Substitutions in a minibinder against a YqcC family protein

The target is a YqcC family protein from Gammaproteobacteria, possibly a single domain of it: MTSTTPDRLYIAIAAELLDIRAEMSALQLWQSEAPCEEALASHAPFCVDTLEFTQWVQFVFLVRMHKVIEQRQPLPQSCDIAPMAEEYFKQHGGAGNALINSLRRVDDLISGRADAALKRAPLSS

The starting binder has 79 residues: QNFRSRRSRRRIMERIRERKIEEFLRLIKEFWRRYPKSKSLEEFDRAFLEFFRKRGVGKSLARLLYRIIRFHIRFQEYF

Here is the predicted structure of the unmutated complex.
Amino acid sequence: MTSTTPDRLYIAIAAELLDIRAEMSALQLWQSEAPCEEALASHAPFCVDTLEFTQWVQFVFLVRMHKVIEQRQPLPQSCDIAPMAEEYFKQHGGAGNALINSLRRVDDLISGRADAALKRAPLSS
Amino acid sequence: QNFRSRRSRRRIMERIRERKIEEFLRLIKEFWRRYPKSKSLEEFDRAFLEFFRKRGVGKSLARLLYRIIRFHIRFQEYF
């Protein structure tokens, strides 16, 4: 199988990953200490038994996606993190909206809905 | 209604939302604990529907749980 992912897609995803870090930092959710290896190795969805959602984003998702991008690995066929973010941040009264939106854009880019996300790109306006 | 009554109602609604999030996470944990991980994706669909149908989970919540758990299975297979 030949999978050719255009560089602009990797660049767009990488930009969103940087925004996610910045948005987590602004919310004071970016940690300096990683959870223990056993917690990170959970097989449960989003490591819900051992991690908070934002720890899963920082120490599992971002770490793995940076490696995928750096090594030009084929992207996953789909990504659907935003629903979990929406539920998690309901307790935060809207403070997580920027982060949710960035995760939604990553979901769209990875899942092949990039046309919708790229339509808002400045090339048209 | 007066200004203080609206603030009390808002705090009550916030606690209700927090409790729903805790129940949401518990549903994910409980399903995953009981789900036999050796099943195919077709068998996952049947196990999911049976588990949450028995619990009376509404269609909207079931769709959300399905998206979340099915994403995890694919994410795990990819990495």

The site on the target combines helices and loops. The loop residues H43, A44, P45, F46 and V48 lie beside a largely hydrophobic patch that includes W56, F61 and V68. Another loop, from P74 to D80, leads into a helix carrying P83, M84, E87, Y88 and Q91. The binder meets this surface with its first and third helices.

Nothing here is measured in a lab: both the structures and the effects on binding are computed. Each candidate is built from, and compared with, the baseline, meaning the best design so far. Substitutions always refer to the binder.

1. F75Y/Y78H/F79L alters the end of the third helix and the residue beyond it. Binder F75 rests on target W56, F61 and R64, and binder F79 on target R64 and V68. Binder Y78 lies against target V68, P74, L75 and P76 and hydrogen-bonds to the P74 backbone. Our model estimates that this candidate greatly diminishes binding. The new tyrosine has no lasting contact, the histidine and leucine reach only target P76, and binder Q76 loses its hydrogen bond to target H43. The aromatic cluster seems to have lost its fit, though no single substitution can be blamed.

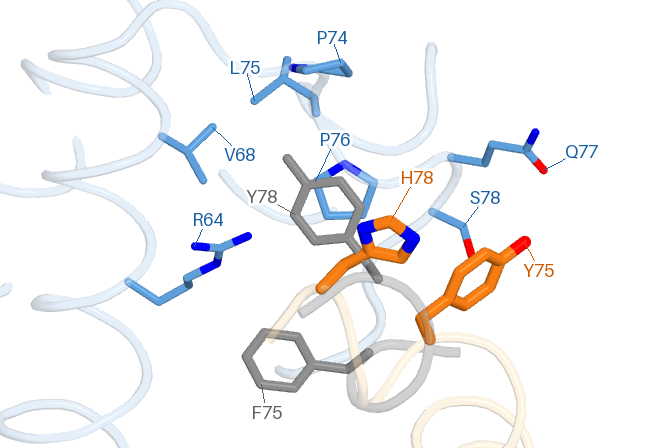
Y78H and F75Y near target R64, V68 and P74 to S78, with old side chains in gray, new ones in orange and target residues in blue. The close-ups each come from a single predicted structure, whose polar contacts are dashed; the text goes by what most predictions agree on, which may be fewer bonds.

2. R67N replaces a third-helix arginine that lies against target D80 and forms a salt bridge with it. With R67N in place, the binder is predicted to underperform the baseline by a wide margin. Asparagine, shorter and uncharged, keeps no steady hold on the target. Losing the reach to D80 probably contributes, though it may not explain the whole drop.

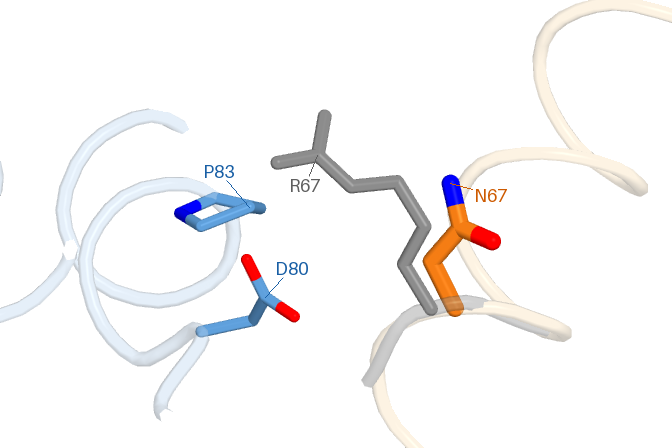
R67N with target D80 and P83.

3. H72L changes a third-helix histidine that sits on target A44 and P45 and hydrogen-bonds to the backbone of target H43. The predicted affinity falls steeply. The model cannot place this binder reliably, so there are no new contacts to read. Leucine has neither a flat ring nor a polar group, and this loop may need one or both.

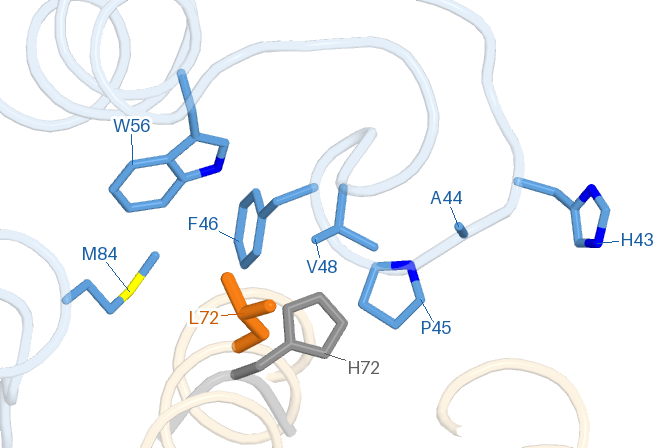
H72L beside target H43 to F46, V48, W56 and M84.

4. F24V/R67Y/I68E spans both contacting helices. Binder F24 leans on target E87, binder R67 pairs with target D80, and binder I68 nestles among target F46, P83 and M84. Our model estimates a large loss of binding, and no trustworthy complex emerges. Burying glutamate among nonpolar side chains is a plausible cost, but the salt-bridging arginine goes too, and the effects cannot be separated.

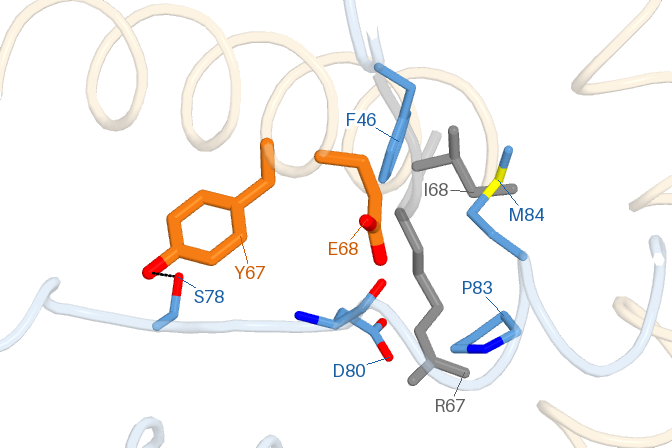
I68E and R67Y near target F46, S78, D80, P83 and M84.

5. Q76M replaces the third-helix glutamine that hydrogen-bonds to target H43. In the prediction, this binder roughly matches the baseline, which stays unchanged. Methionine only grazes H43, suggesting that the hydrogen bond adds little.

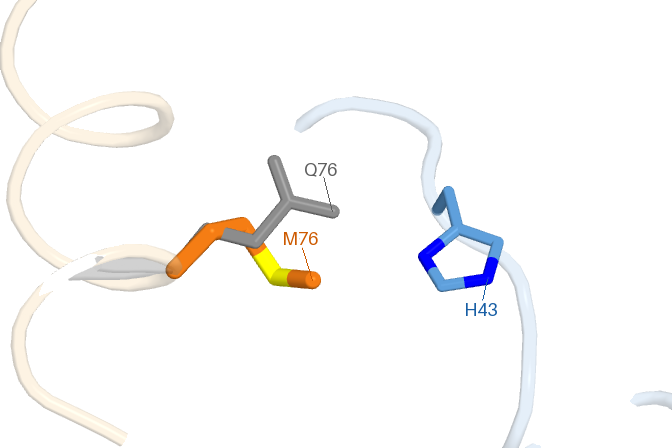
Q76M with target H43.

6. E18L/R67H/H72R changes binder E18, which brushes target Q91 from the first helix, along with the binder's R67 at target D80 and H72 at the target's H43 loop. The computed affinity falls sharply, and the binder finds no dependable placement. Two positions already sensitive to single substitutions change together, which probably suffices and leaves E18L unjudged.

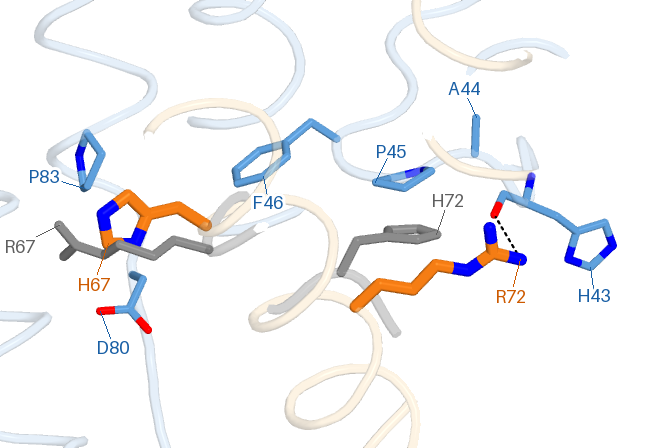
H72R and R67H near target H43 to F46, D80 and P83.

7. Y78S removes the ring that spans target V68 and P74 to P76, together with the hydrogen bond to the P74 backbone. Our model estimates that it diminishes binding. Serine retains only target P76. Binder F75 leaves target W56 for P76, binder Q76 loses its bond to target H43, and binder I21 gains target Y88. The tyrosine thus seems to seat its neighbors as well as make its own contacts.

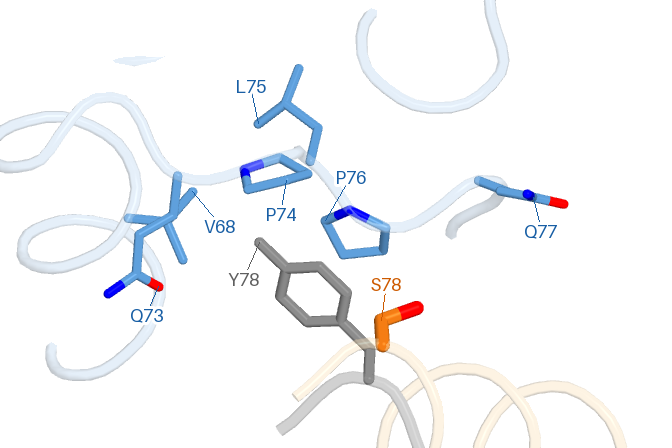
Y78S with target V68 and Q73 to Q77.

8. Y78V puts a small hydrophobic residue in place of the same tyrosine, against target V68 and the P74 loop. This binder is also predicted to underperform the baseline. Valine reaches only target P76, and the binder's Q76 again loses its hydrogen bond. Binder F79 picks up target P76 and a backbone hydrogen bond to target R64, without making up the loss. Hydrophobic character alone apparently cannot replace tyrosine's reach and hydroxyl.

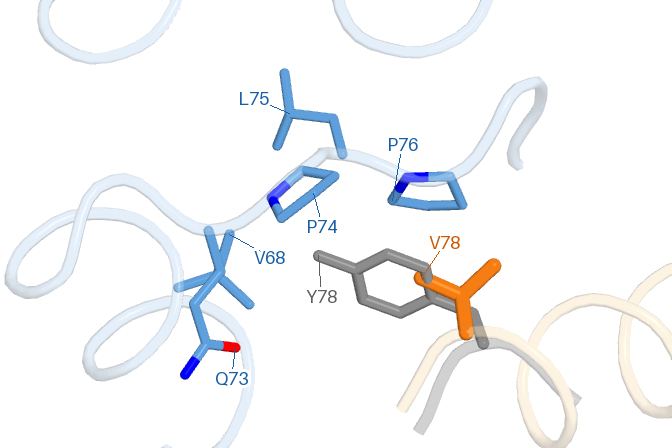
Y78V with target V68 and Q73 to P76.

9. H72Y returns to the histidine at target H43, A44 and P45. The predicted affinity stays about where it was, so the baseline keeps histidine. Tyrosine gives up the H43 bond but holds A44 and P45, adds target F46 and W56, and hydrogen-bonds to W56. Meanwhile binder L64 loses target P83, and binder Y78 loses target V68. The gains and losses may cancel. Set beside H72L, this suggests that a ring able to hydrogen-bond suits the position.

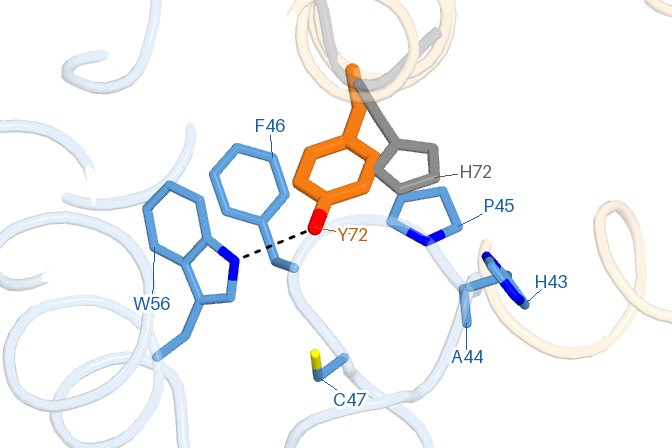
H72Y beside target H43 to C47 and W56.

10. Q76R/Y78F/F79Y changes the binder's contacts with target H43 (from Q76), V68 and the P74 loop (from Y78), and R64 and V68 (from F79). Our model estimates that binding is greatly diminished. Arginine merely skims target A41 to H43. Phenylalanine keeps target L75 and P76 and gains a backbone hydrogen bond to target R64, but loses P74, while the new tyrosine lies on target V60 and R64. Neither ring now covers V68. The relocated hydroxyl may matter, but so may the arginine.

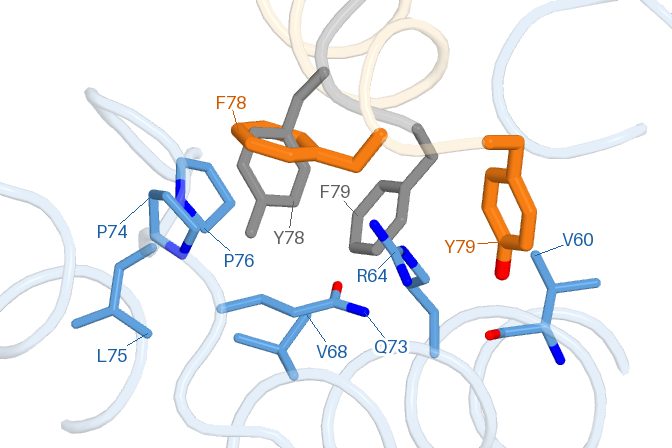
Y78F and F79Y near target V60, R64, V68 and Q73 to P76.

11. E18L/L64V/R67E alters binder E18, at the fringe of target Q91, binder L64, on target P83 and E87, and the arginine paired with target D80. The model expects this binder to underperform the baseline. The new leucine makes no stable contact, valine keeps only E87, and glutamate hardly reaches P83. Binder F75 trades target W56 for P76, binder Y78 loses target V68, and binder I21 gains target Y88. An acid near D80 should be unfavorable, yet the loss is smaller than with R67N alone, which the contacts do not explain.

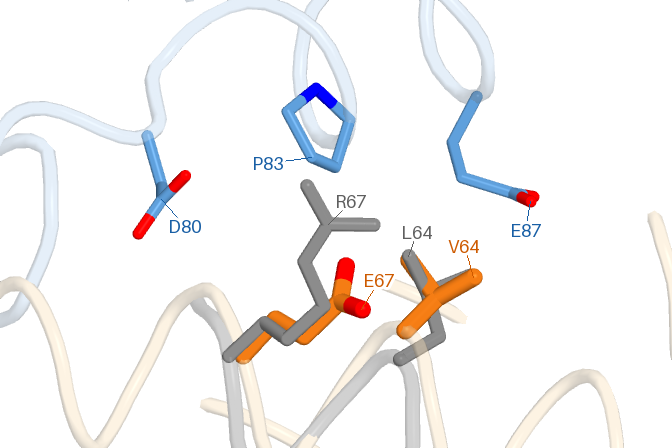
L64V and R67E near target D80, P83 and E87.

12. L64F enlarges the third-helix leucine that rests on target P83 and E87. The predicted affinity falls a long way. Phenylalanine touches the same two residues, so the contacts offer no explanation. The rigid ring may simply fit this space poorly.

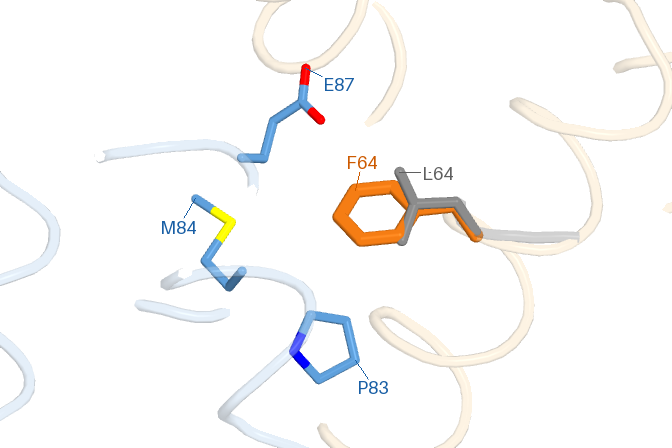
L64F with target P83, M84 and E87.

13. F24L makes the opposite exchange in the first helix, where the phenylalanine lies against target E87. Our model estimates that it boosts binding, and this candidate becomes the baseline. Leucine still touches E87, and the only other change is that binder I68 loses target P83. The contacts do not account for the gain, though a smaller side chain may let the helix settle more comfortably.

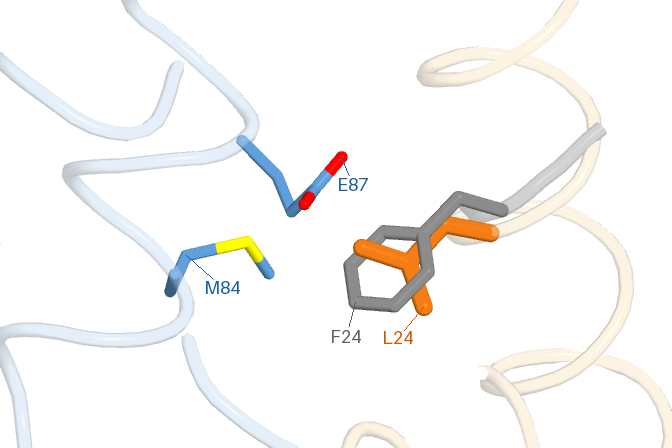
F24L with target M84 and E87.

14. Y78S now comes on top of F24L, with the tyrosine still covering target V68 and P74 to P76. The binder is predicted to underperform the new baseline. As before, serine keeps only target P76, binder F75 loses target W56, and binder Q76 loses its bond to target H43. The repetition strengthens the inference that tyrosine organizes this end of the interface.

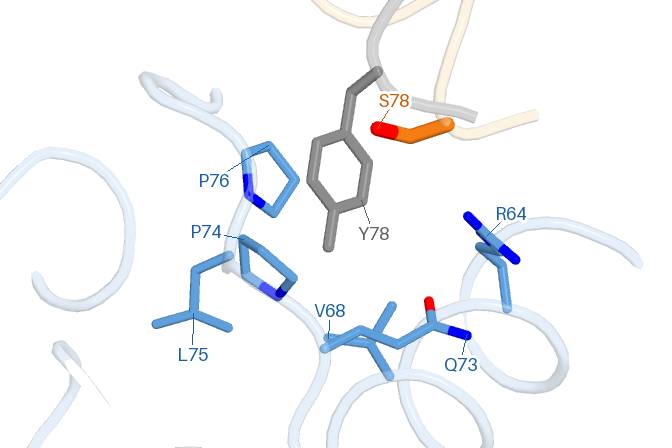
Y78S with target R64, V68 and Q73 to P76.

15. L25G/F71S/Q76N shrinks three binder residues. L25 touches target V48, F71 fills a pocket formed by target F46, W56, C79, D80 and I81, and Q76 bonds to target H43. The computed affinity drops heavily, with no reliable docked structure. Emptying the pocket is a likely cause, although glycine could also destabilize the first helix.

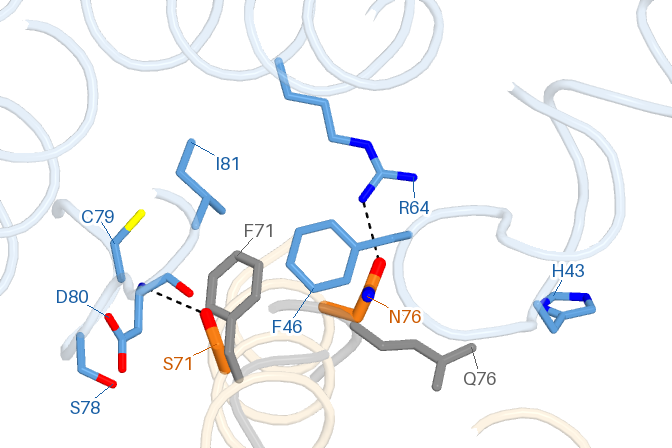
F71S and Q76N near target H43, F46, R64 and S78 to I81.

16. R17A/K20R/I21Y reworks the first helix. In the baseline, binder R17 touches target Q91, binder K20 has no persistent partner, and binder I21 meets target E87 and Y88. Our model estimates that the trio boosts binding, and all three are carried forward. Alanine sits against target K90 and Q91, arginine forms a salt bridge with target E87, and tyrosine spreads over target M84, E87, Y88 and Q91. Binder F75 also gains target V60. Charge pairing and broader packing plausibly both help, but no substitution is tested alone.

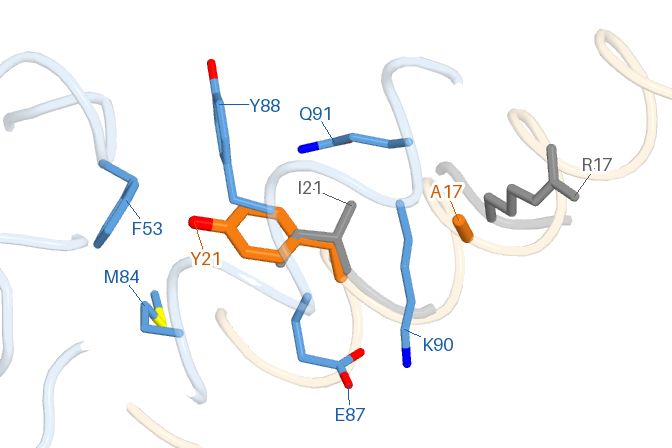
I21Y and R17A near target F53, M84, E87, Y88, K90 and Q91.

The best design overall carries R17A/K20R/I21Y/F24L and is predicted to bind better than the start, with a confidently modelled interface: QNFRSRRSRRRIMERIAERRYEELLRLIKEFWRRYPKSKSLEEFDRAFLEFFRKRGVGKSLARLLYRIIRFHIRFQEYF

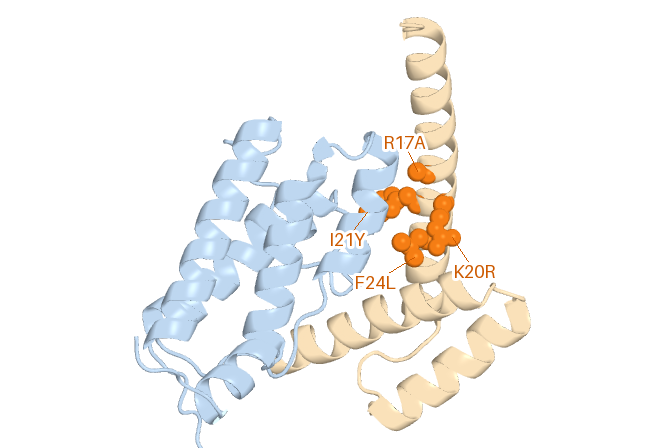
The whole final complex, with the target in pale blue, the binder in pale orange and side chains that differ from the start as orange spheres.

The predictions favor keeping the binder's third helix as the anchor. They favor arginine at 67 to pair with target D80, leucine at 64, histidine or tyrosine at 72 against the target's loop around P45, and tyrosine at 78 along the target's P74 loop. The binder's hydrophobic I68, F71, F75 and F79 also look worth keeping, though they are changed only in combinations. Position 76 tolerates methionine.

The predicted gains come from the binder's first helix, around target E87: leucine at 24, and the combination of alanine at 17, arginine at 20 and tyrosine at 21. The predictions argue against phenylalanine at 64, asparagine at 67, leucine at 72 and small residues at 78, and, less directly, against placing charged or small polar side chains in the target's hydrophobic pockets.